Side-chain swaps in a minibinder against an SRPBCC family protein

The target is an SRPBCC family protein from Actinomycetes.

Target sequence: MTWPVGKLDDVRRLRALAAAYPGVLLEEAVLPAAFEDVWTVLGDPENGFPGLVPDVRSLRVTEREGERMRAMVHGRSGLRARFDMVLRPGWCLMQSRFLVFGMAAVPEGDATRFAYMAGFRVPGMRVAGPVLRRALGPVVLRRFVRRFTPPE

Starting binder sequence: MPPINLEKALPKLIKKMGISPEFLFNRNFSEEEYSLIVIVVNKPEGIPELSKENRKAAKKVLKLLYEYLKKNGKPQAKEVKKLIEKIEKLD

Predicted complex (target, then binder):
Amino acid sequence: MTWPVGKLDDVRRLRALAAAYPGVLLEEAVLPAAFEDVWTVLGDPENGFPGLVPDVRSLRVTEREGERMRAMVHGRSGLRARFDMVLRPGWCLMQSRFLVFGMAAVPEGDATRFAYMAGFRVPGMRVAGPVLRRALGPVVLRRFVRRFTPPE
Amino acid sequence: MPPINLEKALPKLIKKMGISPEFLFNRNFSEEEYSLIVIVVNKPEGIPELSKENRKAAKKVLKLLYEYLKKNGKPQAKEVKKLIEKIEKLD
Repeated sequence: MTWPVGKLDDVRRLRALAAAYPGVLLEEAVLPAAFEDVWTVLGDPENGFPGLVPDVRSLRVTEREGERMRAMVHGRSGLRARFDMVLRPGWCLMQSRFLVFGMAAVPEGDATRFAYMAGFRVPGMRVAGPVLRRALGPVVLRRFVRRFTPPE
Repeated sequence: MPPINLEKALPKLIKKMGISPEFLFNRNFSEEEYSLIVIVVNKPEGIPELSKENRKAAKKVLKLLYEYLKKNGKPQAKEVKKLIEKIEKLD
């Protein structure tokens, strides 16, 4: 490469992805836990997502090929949907017909730089995204912070 | 030449080329590969100034993009094909 290139770690990748979806929720925080501890939880979506990832009551992986998966997700809202997933250390992107969801994590010393993205894939439904963001955005990120903050 | 801000450039590339964002970001392209796509698509007149090695790398990633756009019936596939042919003309 004969010209300078900026670093594009996975949190920055998620920012760029979120910018391609007008109106999606994007929240970032530093989690007070090591990357390996964070991803031990998030790398196991059947056990790690329920109660943590919004609206996920249960998740069952129905197909897996390397880092690609298909999962059936039953939401606390009553919504059920099949999601196509990519899951690898530090990166998760899930999409259904109408929804997109993403998480990214990068080591930062003894802590983890984390980002969460959620929204609609369809432009016409993206008008609902700002309402959802306003209602749930800060609560969702606090859930991740709380989960990865040791009691004391 | 100023550094490429991939955070800003990639969403614009997605919009311009009609790419699904998931296709672009779920692939494990290097920062160099992303930069080559951005450069070639935005300034095709600069293709002759790329090294032979960079033209070969750009052609490889453009072929992946072409196959994606063709498979999904996107008219931008023709623009990418022209870029590939422009590189091949110099080789």

All structures here are computer models, and every binding outcome is predicted from them rather than measured.

1. Problem: What do the binder swaps E31L and L36F do together? Solution: The candidate is predicted to bind more weakly than the parent sequence, the best design so far. Binder E31 lies against target K7 and L8 and hydrogen-bonds to the L8 backbone, while binder L36 touches target M1 and W3. A leucine side chain cannot make that bond, a possible cause, but the new complex is too uncertain to blame either swap.

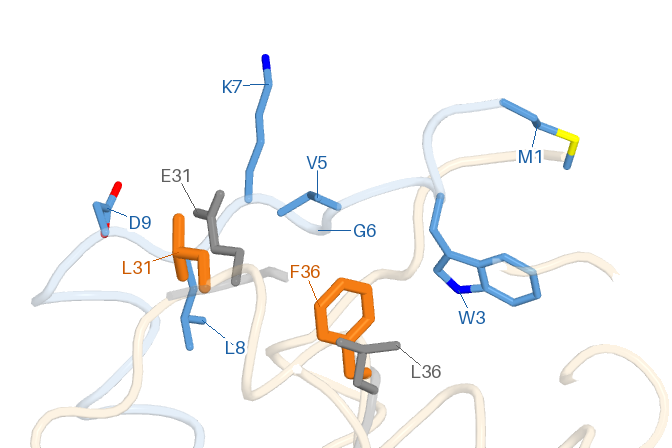
E31L and L36F near target M1, W3, K7 and L8, with old side chains gray, new ones orange and target residues blue. These views use one predicted model apiece and draw its polar contacts as dashes; a bond that most other predictions lack is treated as absent in the text.

2. Problem: How does E7D, in the binder's first helix, fare? Solution: Predicted binding is far weaker. E7 forms salt bridges with target R12 and R15. Aspartate keeps the charge but is one carbon shorter, so it may reach the arginines poorly, though there is no reliable model to check.

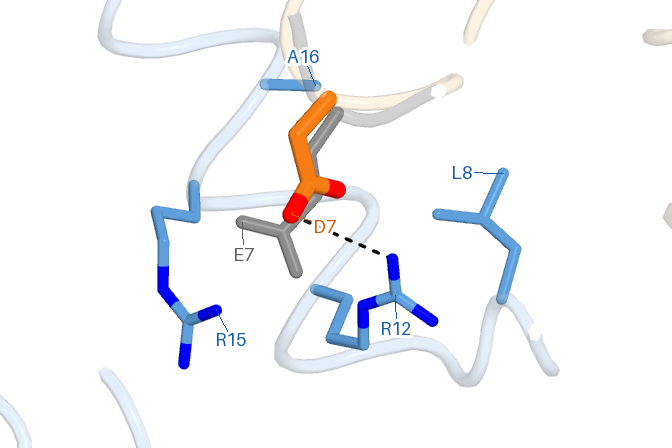
E7D beside target R12 and R15.

3. Problem: What about P11A with S35L? Solution: This pair is predicted to bind much more weakly. Binder P11 rests on A16 and A19 of a target helix, and binder S35 only grazes target M1 and V5. The candidate cannot be placed with confidence, so a poorer fit against the alanines or crowding by leucine remains a guess.

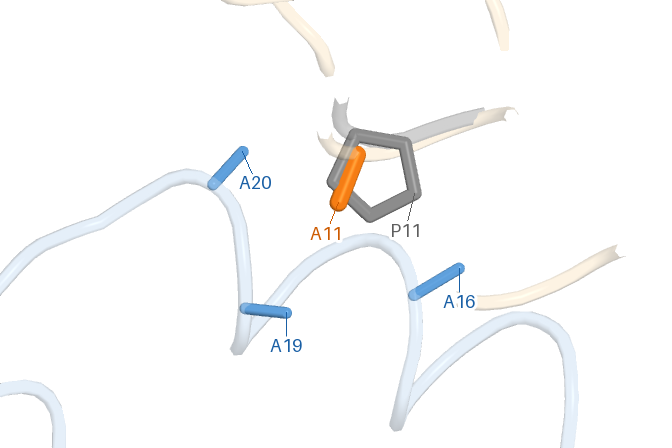
P11A beside target A16, A19 and A20.

4. Problem: Does A57K, in the binder's fifth helix, make a difference? Solution: Predicted binding is about the same, and the parent sequence stays. Neither alanine nor lysine keeps up any contact with the target here. Binder E32 loses touch with target M1, at no apparent cost.

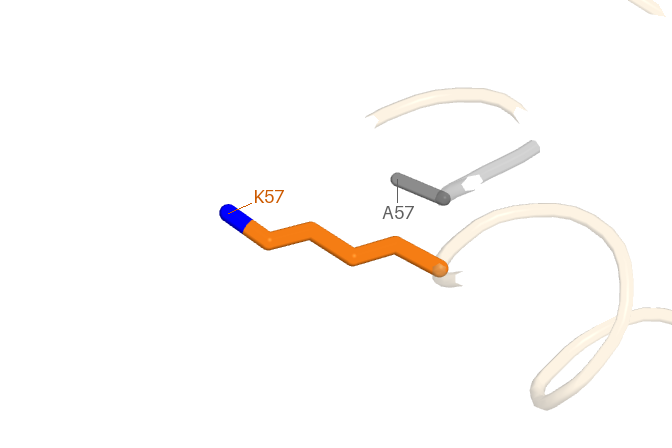
A57K, with no target residue near enough to draw.

5. Problem: What follows from P3W plus E31Y? Solution: The candidate is expected to bind more weakly. Binder P3 sits against target P4, and binder E31 holds the backbone of target L8. Large aromatic rings may fit this target loop poorly, but their positions cannot be reliably modeled.

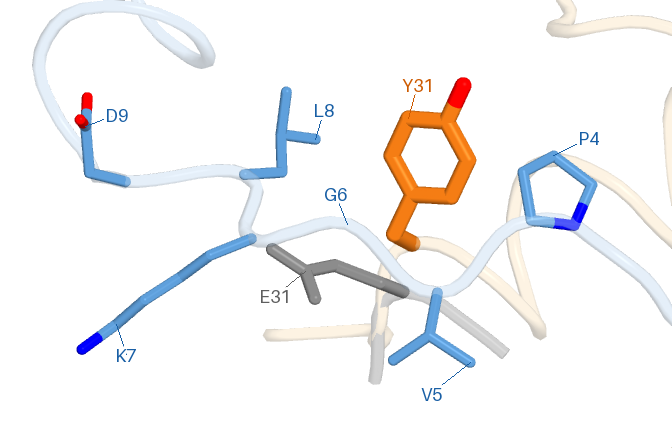
E31Y along the target loop from P4 to D9.

6. Problem: What does S35I do alone? Solution: It weakens predicted binding. Serine, in the binder's third helix, only brushes target M1 and V5, and the isoleucine version yields no dependable complex. Along with the candidate containing S35L, this suggests that a bulky hydrophobic group is a poor match here.

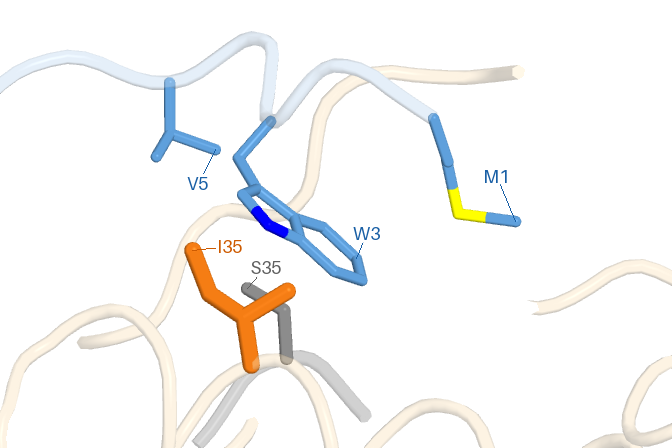
S35I near target M1, W3 and V5.

7. Problem: How do E7H and E31D compare with the parent sequence? Solution: Together they are predicted to bind far more weakly. Histidine lacks the negative charge that binder E7 offers target R12 and R15, and aspartate shortens the side chain that reaches the backbone of target L8. Either could matter, and the new contacts are unresolved.

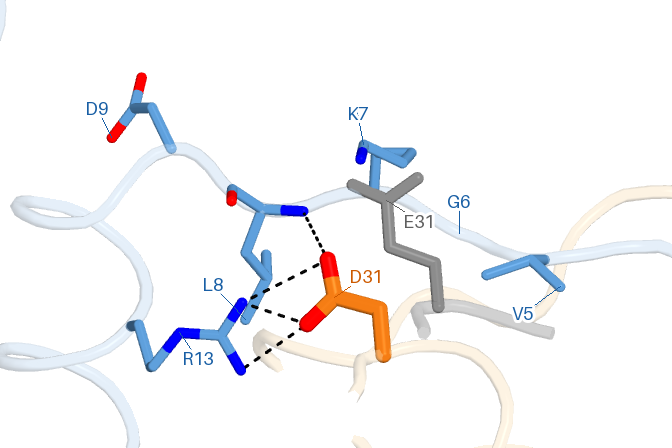
E31D near target K7, L8 and R13.

8. Problem: What happens with L6Q and P11F? Solution: Predicted binding drops sharply. Binder L6 makes a hydrophobic contact with target L8, which polar glutamine would probably match less well. Phenylalanine may be too large where binder P11 meets target A16 and A19. No trustworthy structure emerges to test either idea.

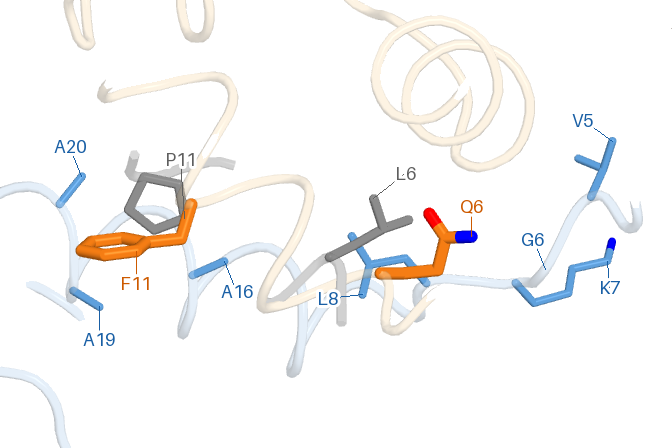
L6Q and P11F with target L8, A16 and A19.

9. Problem: Where do P21L and F29Y lead? Solution: The computed result is weaker binding. Binder P21 nestles against target A20 and Y21, while binder F29 scarcely reaches target R13. Proline's rigid ring may help shape the binder's second helix, but the candidate's placement is uncertain and the tyrosine could also contribute.

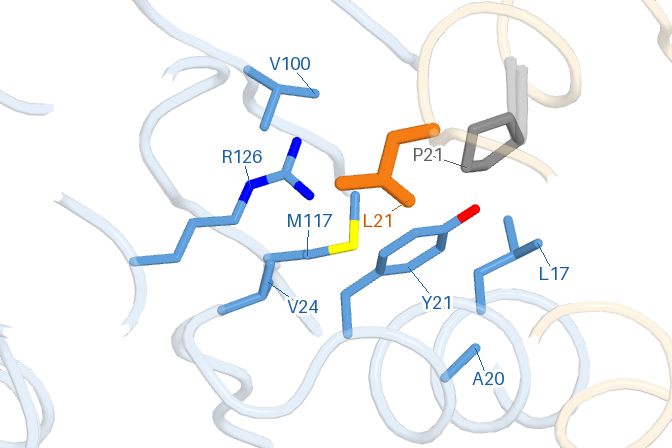
P21L near target L17, A20 and Y21.

10. Problem: What is the effect of N54Q, in the binder's fifth helix? Solution: The candidate is predicted to bind far more tightly and becomes the parent sequence. Asparagine only skims target M1, T2 and W3, whereas glutamine, one carbon longer, lies against W3. Elsewhere, binder L6 gains contact with target G6, binder S35 hydrogen-bonds to that glycine's backbone, and binder Y34 settles against target R13. Meanwhile binder M1, P3 and I4 release target W3 and P4. The gain may therefore reflect this wider rearrangement as well as the extra reach.

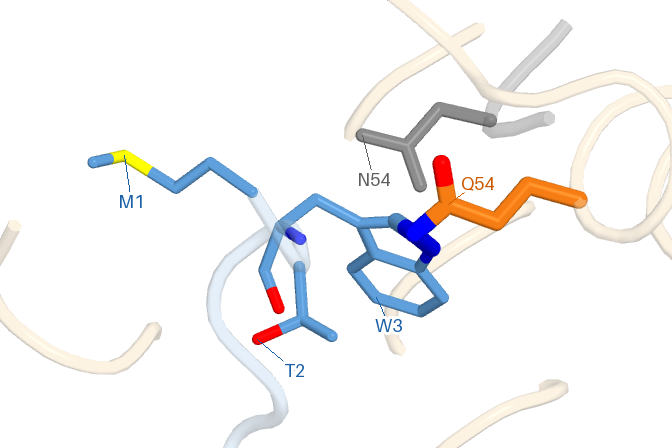
N54Q beside target M1, T2 and W3.

11. Problem: What comes of F25L with I39V? Solution: Predicted binding tightens, and both swaps carry forward. Binder L25 covers target R13, A16 and L17 as phenylalanine did, although its backbone hydrogen bond to R13 goes. Binder V39 keeps isoleucine's contact with target W3. Binder L10 now meets target L8, and binder N26 touches target L93 and hydrogen-bonds to W91. Packing is lost between binder E7 and target R12, and between binder L36 and Q54 and target W3. Smaller hydrophobic side chains may let the surfaces settle together, but neither swap can be credited alone.

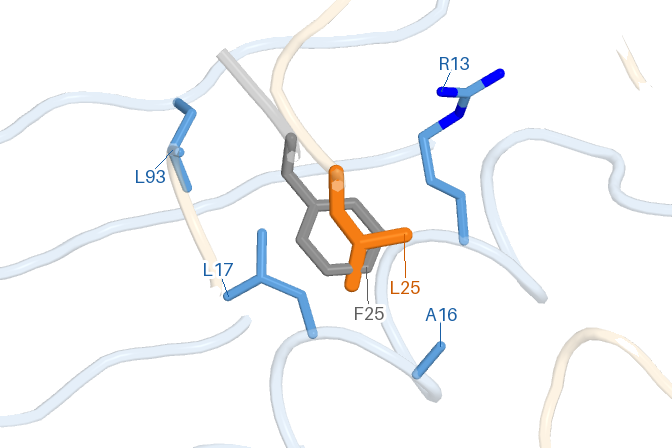
F25L among target R13, A16, L17 and L93.

12. Problem: What if A57K is paired with L65I? Solution: This candidate is predicted to bind more tightly, and both swaps join the parent sequence. Both sit in the binder's fifth helix, with no lasting target contact before or after, so the contacts do not explain the gain. A57K alone is neutral in an earlier sequence, which hints at L65I or the combination without settling it.

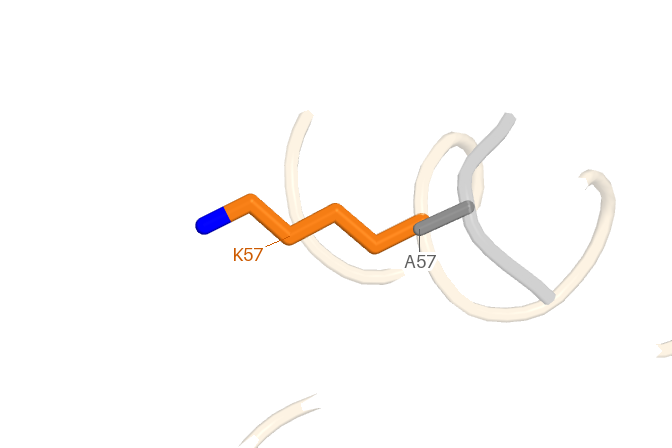
A57K on the binder, with no target residue within drawing range.

13. Problem: How does the binder respond to L6F and V39R? Solution: It is predicted to bind much more weakly. Binder F6 adds target K7 to the G6 and L8 that leucine touched, and binder R39 reaches target P4 as well as W3. However, binder S35 loses its hydrogen bond to target G6. The added bulk or charge may disturb the target loop, even as more residues touch.

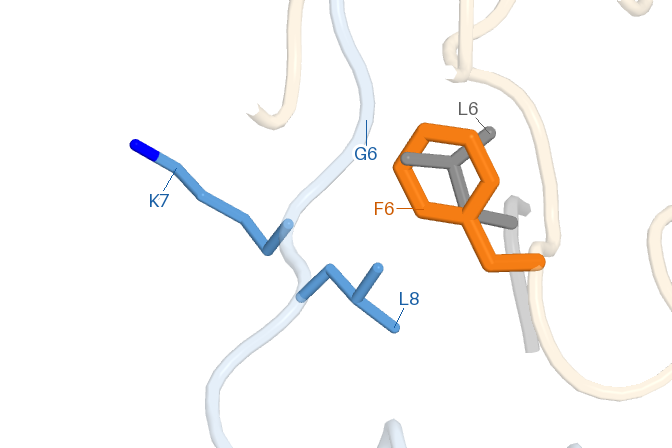
L6F beside target G6, K7 and L8.

14. Problem: What do E31A and V39F bring? Solution: Modeled binding is weaker. Binder A31 hardly reaches the target loop and gives up glutamate's hydrogen bond to the backbone of target L8, a residue that binder L10 also leaves. Binder F39 still meets target W3. A looser hold on the loop is a plausible cause, though phenylalanine's size may contribute.

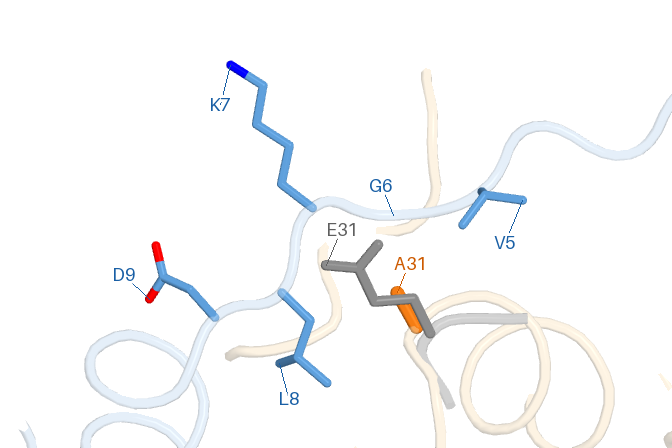
E31A along target V5 through D9.

15. Problem: How do Y34Q and V39L turn out? Solution: The pair is expected to bind more weakly, leaving the parent sequence unchanged. Binder Y34 lies against target L8 and R13 and hydrogen-bonds to R13, whereas glutamine merely grazes both. Binder L39 keeps contact with target W3, but binder L10 loses target L8. The missing tyrosine ring and hydrogen bond probably matter, although that swap is not tested alone.

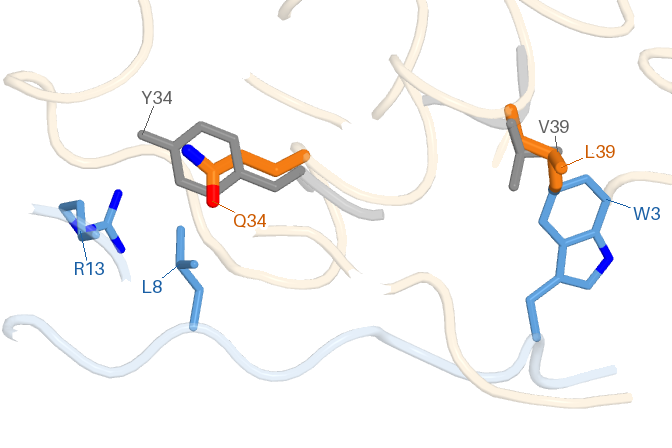
Y34Q and V39L with target W3, L8 and R13.

The best design is candidate 12, which carries F25L, I39V, N54Q, A57K and L65I. It has a confidently modeled interface and is predicted to bind far more tightly than the starting binder.

Final binder sequence: MPPINLEKALPKLIKKMGISPEFLLNRNFSEEEYSLIVVVVNKPEGIPELSKEQRKKAKKVLKLIYEYLKKNGKPQAKEVKKLIEKIEKLD

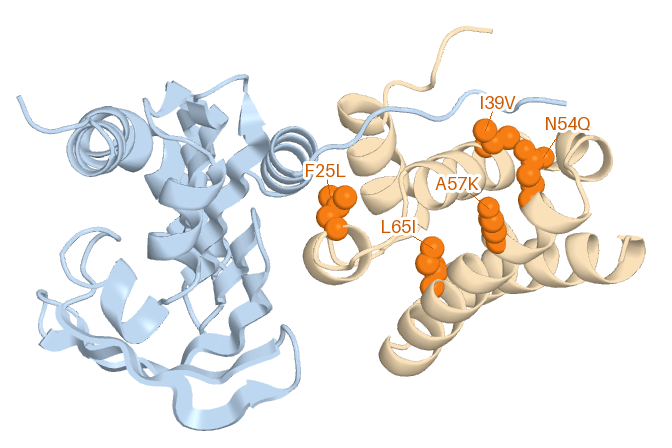
The whole final complex, with the target pale blue, the binder pale orange and side chains that differ from the start as orange spheres.

Around target W3, the predictions favor glutamine at binder position 54, the only swap that improves the design on its own, and modest hydrophobic side chains at binder L36, V39 and L50. All of these touch W3 in the final model, including L36 and Q54, whose contacts lapse in candidate 11. Along target G6 to L8, the models favor leucines at binder positions 6 and 10, with binder E31 and a small, polar S35 hydrogen-bonding to the target backbone.

On the target helix, the favored arrangement pairs binder E7 with target R15 and binder Y34 with target R13. Compact binder P11 and P21 and hydrophobic I14 and L25 cover the patch from target A16 to Y21. Polar binder E22 and N26 extend the interface to the target's strands, hydrogen-bonding to target Y21 and W91 respectively.

The predictions argue most directly against shortening binder E7 or putting a bulky hydrophobic group at position 35. More tentatively, since the evidence comes from paired swaps, they discourage replacing binder L6, P11, P21, E31 or Y34, or enlarging V39.